# A minibinder against a 3CxxC-type domain-containing protein

Target sequence: MPRGTRAWSLFPEHHGSVEDLLQEEGLDFDFQHTDRESGHIKEYDTNVMGRFACPNANCTQQGWSSKKIAVWIRLYSGSRYNARVYNQRCKSCNSLSRPTLDDSYAERIAYRLKKWSNIEVKPPPSSGGNGKPHERDLCEGCKNGHCADGELKERMRSFCF

Starting binder: QEEDFEEYFEQLAEESSEAASSFHLLRNLKEDVREERQLSGDFSDEKKEKIKDFLAELLEDLIEIAKENGKDYSLDDALDRFFDEVLQ

Backbone model:
Amino acid sequence: MPRGTRAWSLFPEHHGSVEDLLQEEGLDFDFQHTDRESGHIKEYDTNVMGRFACPNANCTQQGWSSKKIAVWIRLYSGSRYNARVYNQRCKSCNSLSRPTLDDSYAERIAYRLKKWSNIEVKPPPSSGGNGKPHERDLCEGCKNGHCADGELKERMRSFCF
Amino acid sequence: QEEDFEEYFEQLAEESSEAASSFHLLRNLKEDVREERQLSGDFSDEKKEKIKDFLAELLEDLIEIAKENGKDYSLDDALDRFFDEVLQ
């Protein structure tokens, strides 16, 4: 697929940070580079935080931060995982942007892998209950049924899960 | 007799991004409850009731979309079915 039209991005370069967080539990997972929507044995939708820059050189948008970047985590046999991170669009020019992720990505991935490994762990900090309204039309995750937006999703996360 | 709600809702999720979002949250909830049960055991009545409230909200969304697609499900029946699956 052409790079500029894909609704999601992969971040294999962050797998080292995931491994560092898994090391304390003695867990060993590999990143699944081949992205397939089928063949996984478990899946989970979550959200992470990061910053976007508009890729359009003619656009005046300075960039934006998001606490609601949709992530679809999939587990494959052989202790392999994949995580689709959904891109967002610039509100000014509608150009598709790949995020720069903060530490929340590795924290959320490691947390999920530990839970799937039946390890009791404290969940990472929530992104907050009352952020700016999420613009669903600009979020590729919402368009693809993996929406990070939702008062219900936040209530479920804060309820003890 | 009664259809497999989850199989139909999964099919609906393939056709509608709104249904997909609710269905994926339903899967998250089932996974969260299963994991917590493995670690902690039985839930208090208060916790069970809040799980039931989450289920009801998710199922209401899916049932409304199903109704728009010509399938008329009972919320009470769906809730009974999914509540048993999630907590039992």

All structures and binding outcomes here are computed predictions, not measurements.

## Along binder helix 2

E31Q+L39V changes binder E31, which pairs with target K42, lies against Y44 and hydrogen-bonds to W116, and binder L39, which touches target E120. The modeled pair appears to impair binding. No reliable pose emerges, so contacts cannot explain the loss, and the starting design remains the working design.

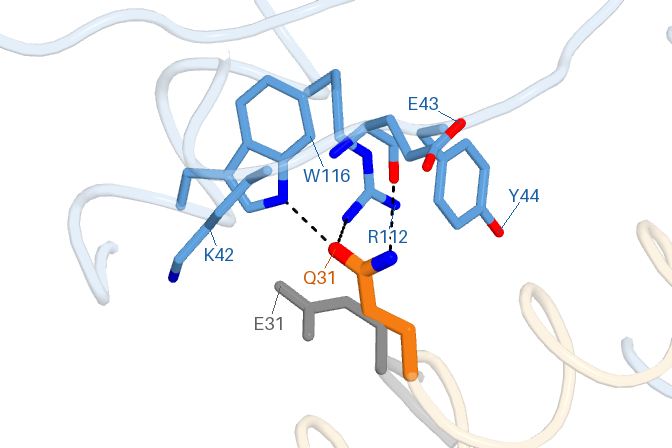
E31Q near target K42, Y44 and W116, with the old side chain gray, the new one orange and target residues blue. Only one of the repeated predictions is pictured each time, with dashes for its possible hydrogen bonds; the discussion ignores those that don't recur across predictions.

S17P+S40K replaces a serine that grazes target C142, K143 and G145 and another with no steady partner. In this variant, predicted recognition improves. P17 rests on target K143 and K40 forms a salt bridge with target E120, while binder E36 reaches target K115 and binder F43 and K47 engage target F161. Added contact at both ends of the helix may explain the gain. Both mutations enter the working design.

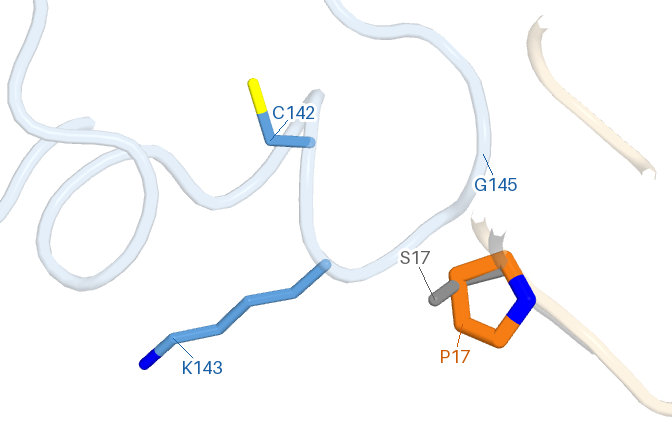
S17P with target C142, K143 and G145.

N28F+K50I alters binder N28, which sits against target Y44 and hydrogen-bonds to the D45 backbone, and K50, which lies on target F159. Should both be made, recognition is expected to deteriorate sharply. The binder cannot be placed with confidence. Phenylalanine lacks the amide needed for that backbone bond, a plausible cause.

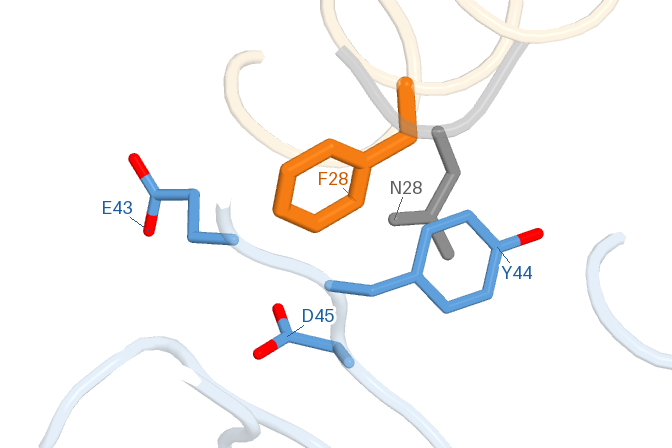
N28F with target E43, Y44 and D45.

H24E+D32P changes binder H24, which bonds to the target G145 backbone and touches H146, and D32, which bonds to target Y44, pairs with R112 and touches F161. According to the model, binding decreases greatly, with no dependable pose. Proline removes the carboxylate and may also distort the helix.

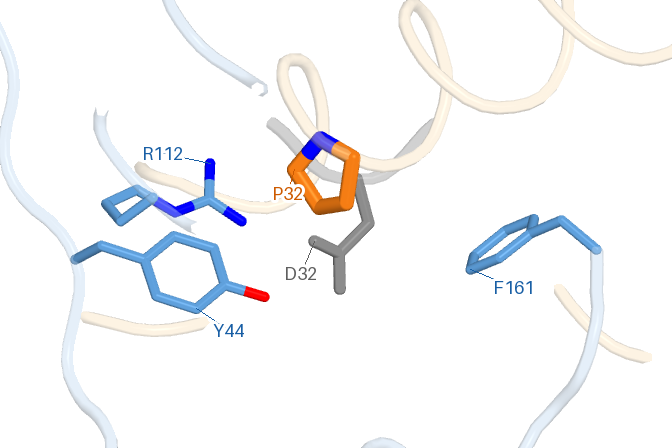
D32P, overlaid on the earlier design's pose, with target Y44, R112 and F161.

S21A+E35D involves binder S21, hydrogen-bonded to the backbone of target G145 and C147, and E35, which pairs with target R112 and touches K115. The modeled change appears to impair binding severely. The pose is uncertain, but alanine has no hydroxyl to offer the loop, and aspartate may be too short for R112.

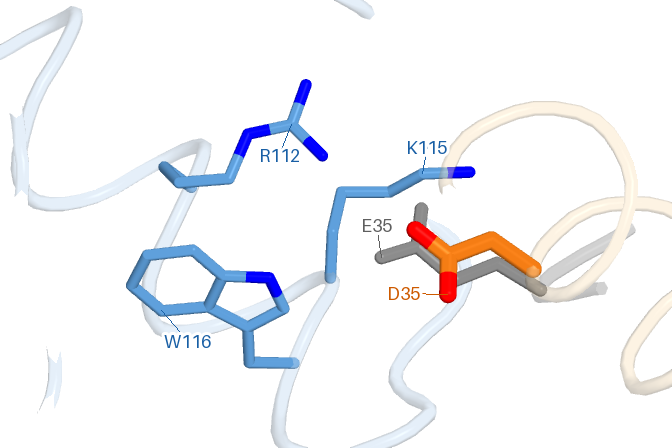
E35D with target R112, K115 and W116.

## The target's C-terminal region and the strand at E43

E36Q+L58F changes binder E36, which pairs with target K115 and touches F161, and L58, which rests on target L152 and M156. Predicted recognition is much poorer than in the working design. Q36 keeps F161 but loses the salt bridge, and F58 keeps both partners. The larger ring may fit badly, though the contacts hardly explain so large a drop.

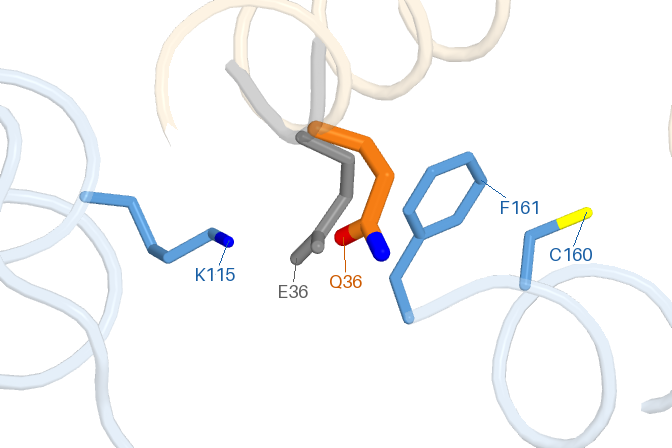
E36Q with target K115, C160 and F161.

A20G+R27K trims binder A20, which lies against target G145, and replaces R27, which pairs with target E43. With both made, recognition is expected to improve. G20 only brushes G145, K27 keeps the salt bridge, and binder H24 gains target D45, while some contacts with target G145 and F161 disappear. The helix may settle differently, but no clear cause stands out. Both mutations are carried forward.

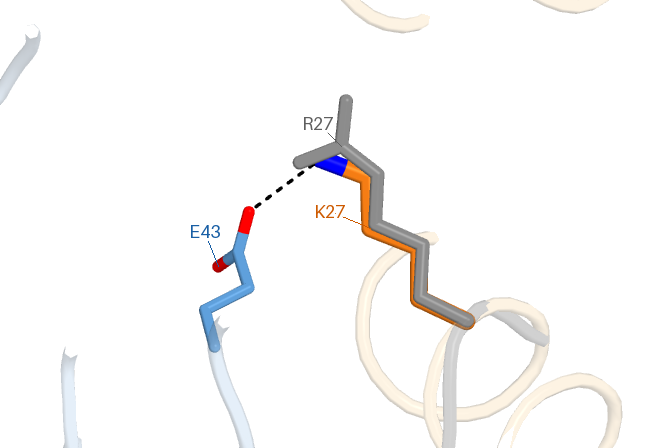
R27K with target E43.

D32Y+I51Q replaces the binder aspartate that links target Y44, R112 and F161, plus an isoleucine just within reach of target F159. According to the model, binding falls steeply. No trustworthy pose remains. Tyrosine is uncharged and probably too bulky for the aspartate's site.

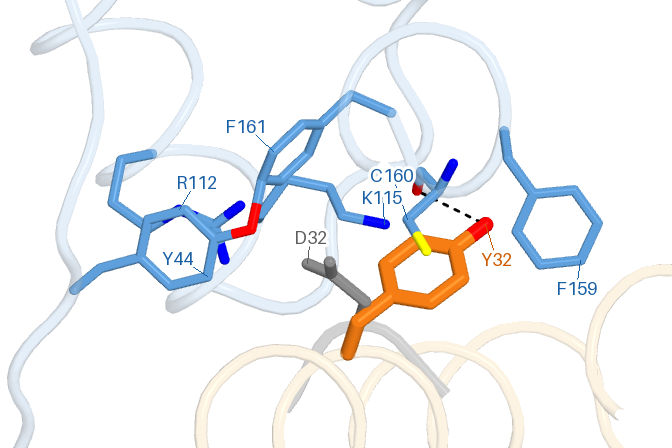
D32Y with target Y44, R112 and F161.

## The target's Y44 and M156 patches

E31K+F54H changes binder E31, in contact with target K42, Y44 and W116, and F54, which covers target L152, R155, M156 and F159. The modeled pair appears to impair binding heavily and leaves the placement unresolved. Lysine could repel target K42, and histidine is a more polar cover for a largely hydrophobic patch.

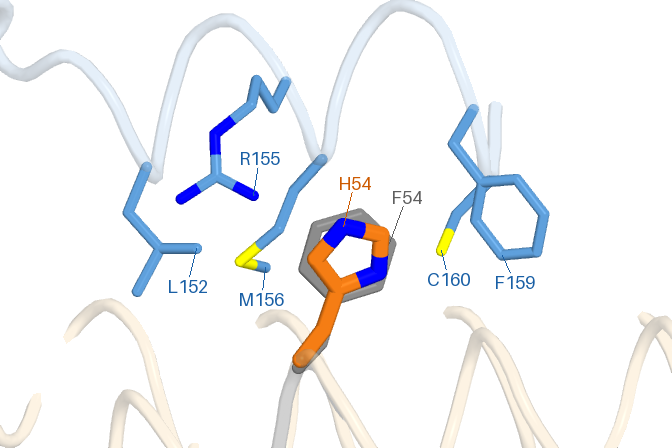
F54H, overlaid on the earlier design's pose, with target L152, R155, M156 and F159.

G20N+F54I enlarges the binder glycine beside target G145 and replaces the ring covering that same patch. Predicted recognition is far poorer. N20 gains a bond to the target N144 backbone, but I54 no longer reaches target L152 or F159. Binder D32 also loses target R112, and binder E31 its bond to target W116. Isoleucine probably cannot span what the ring does.

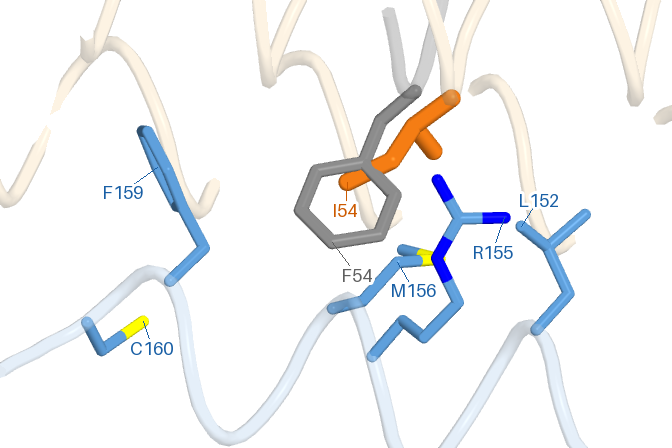
F54I with target L152, R155, M156 and F159.

E31D+V33N shortens the binder glutamate facing target K42, Y44 and W116, and makes V33, which skims target F161, polar. Should both be made, recognition is expected to deteriorate greatly. With no settled pose, one can only suspect that aspartate falls short of W116 or that asparagine, a poor helix former, unsettles helix 2.

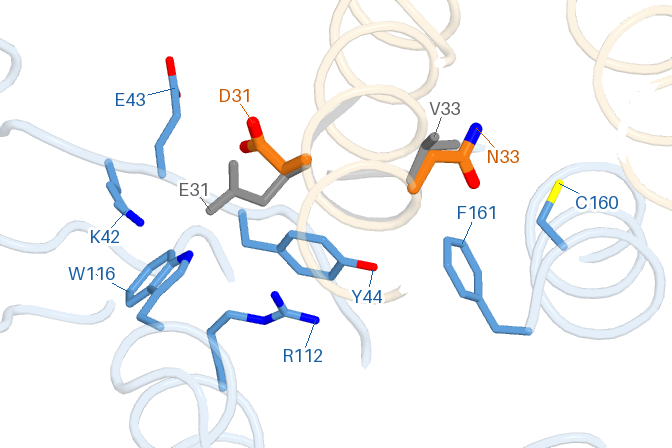
E31D and V33N with target K42, Y44, W116 and F161.

L29F+D32R changes binder L29, resting on target M156, and D32, which engages target Y44, R112 and F161. According to the model, binding decreases sharply. F29 adds target F159, and R32 stays against Y44 while bonding to the target backbone at M156 and F159. However, the Y44 hydrogen bond and R112 salt bridge are gone, and the new contacts apparently do not compensate.

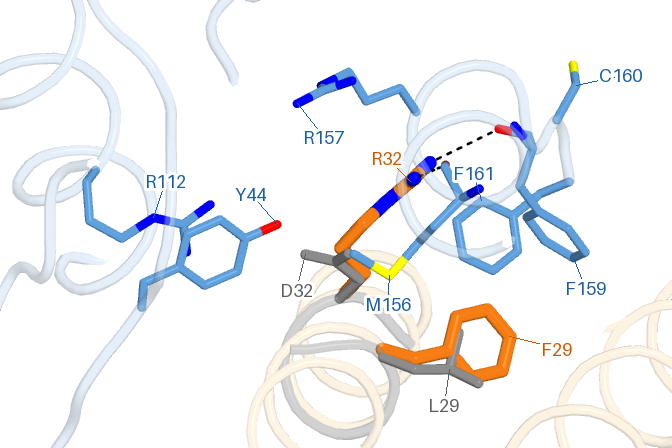
D32R and L29F with target Y44, R112, M156 and F159.

## Around target R112 and W116

D32S+E36M replaces the binder aspartate bonded to target Y44 and R112, and E36, which now touches only target F161. The modeled pair appears to impair binding badly. No credible pose is found. Serine can hydrogen-bond, but it is shorter and has no charge to offer R112, which may matter here.

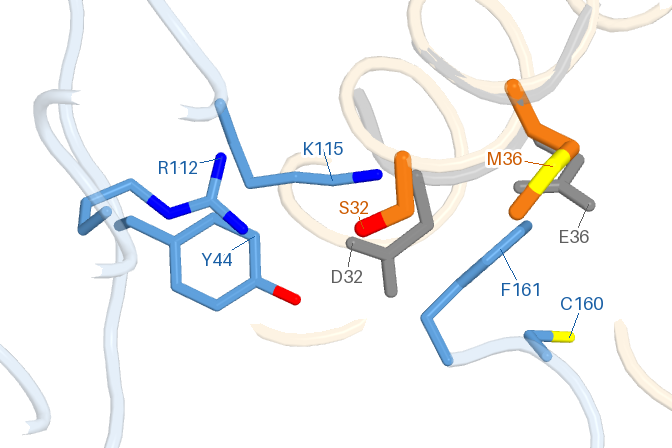
D32S and E36M, overlaid on the earlier design's pose, with target Y44, R112 and F161.

E35K+F54Y reverses the binder charge paired with target R112 and adds a hydroxyl to the ring over target L152, R155, M156 and F159. Predicted recognition is much poorer, and the arrangement becomes uncertain. Lysine would face the positive target R112 and K115, so repulsion could explain the loss without implicating tyrosine.

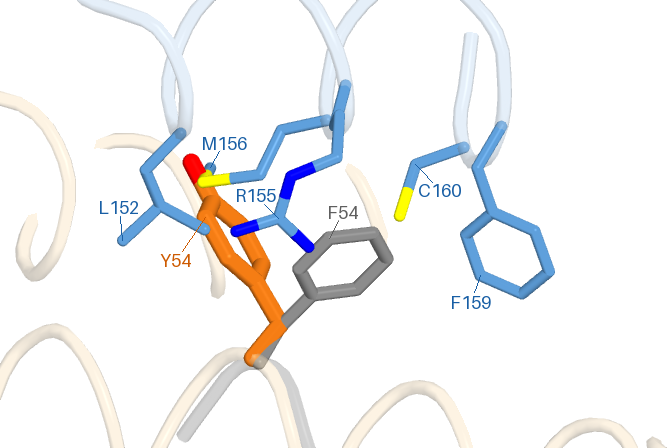
F54Y, overlaid on the earlier design's pose, with target L152, R155, M156 and F159.

E31Q+E36A neutralizes two binder glutamates, one facing target K42, Y44 and W116, the other touching target F161. With both made, recognition is expected to improve. Q31 keeps Y44 and W116 and trades the salt bridge for a bond to the target E43 backbone, plausibly because its amide can donate hydrogen bonds. A36 still touches F161, and binder K40, F43 and K47 gain contacts there, perhaps given room by the small alanine. Both mutations join the working design. The earlier loss with E31Q+L39V may therefore reflect L39V, although the backgrounds differ.

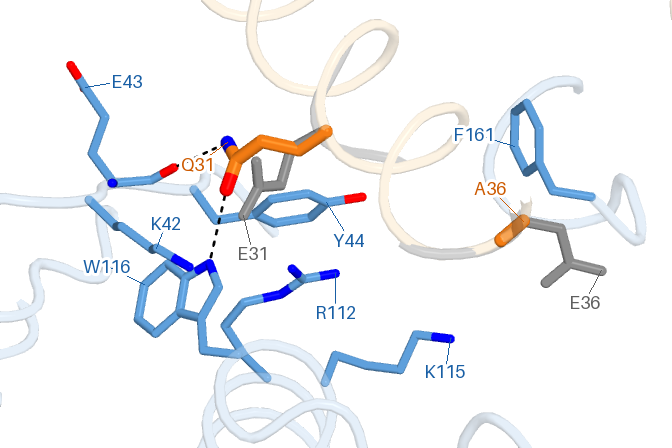
E31Q and E36A with target E43, Y44, W116 and F161.

## The target's H146 loop and F161

H24V+K50I changes binder H24, which touches target D45 and H146 and bonds to the G145 backbone, and K50, which lies on target F159 near the like-charged R155. According to the model, binding decreases greatly. V24 keeps only D45, binder S21 and L25 lose contacts too, and I50 stays on F159. A loosened hold on the loop is a likely cause, though K50I is never tested alone.

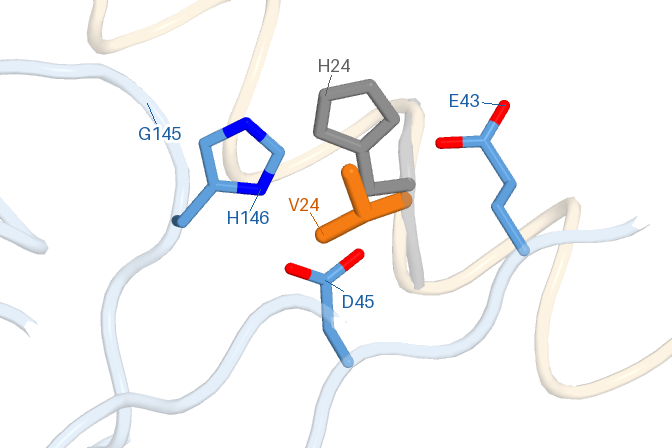
H24V with target D45, G145 and H146.

D32L+K40F replaces binder D32, bonded to target Y44 and R112, and K40, which pairs with target E120 and bonds to the F161 backbone. The modeled pair appears to impair binding severely, leaving no convincing pose. Neither hydrophobic side chain can make those polar bonds, which probably accounts for the loss.

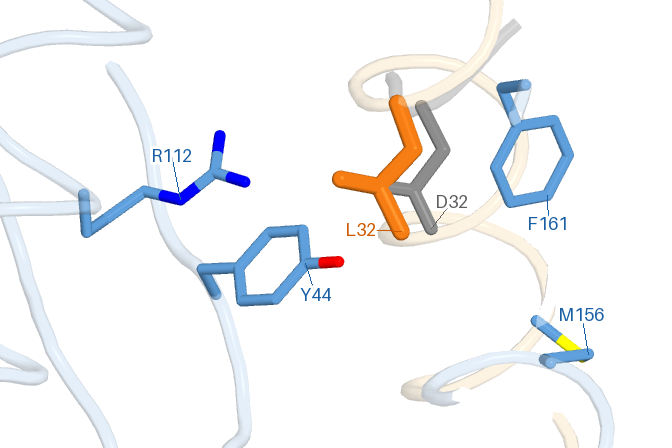
D32L, overlaid on the earlier design's pose, with target Y44, R112 and F161.

## The resulting interface

The best design carries S17P+A20G+R27K+E31Q+E36A+S40K. It is predicted to bind far better than the start, with a confidently modeled interface.

Final binder: QEEDFEEYFEQLAEESPEAGSSFHLLKNLKQDVREARQLKGDFSDEKKEKIKDFLAELLEDLIEIAKENGKDYSLDDALDRFFDEVLQ

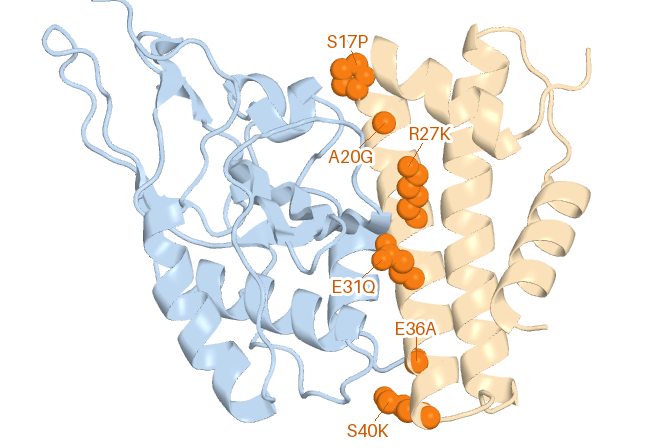
The whole final complex, target pale blue and binder pale orange, with side chains that differ from the start as orange spheres.

Because mutations come in pairs, preferences at single positions are inferences. The predictions favor a polar center on binder helix 2: N28 and Q31 offering amides to the backbone of the target's E43–D45 strand, and D32 and E35 offering carboxylates to target R112. Lysines at binder 27 and 40 complement target E43 and E120. Binder S21 and H24 hold the target's G145–C147 loop, with proline at 17 and glycine at 20 alongside.

They also favor hydrophobic cover for target L152, M156, F159 and F161, supplied by binder L25, L29, F54 and L58, with a small residue at 36. They argue against replacing binder D32 or F54, since every variant that does so fares far worse, against shortening or reversing the charged side chains at 31 and 35, and against hydrophobic residues in place of the hydrogen-bonding ones at 24 and 28.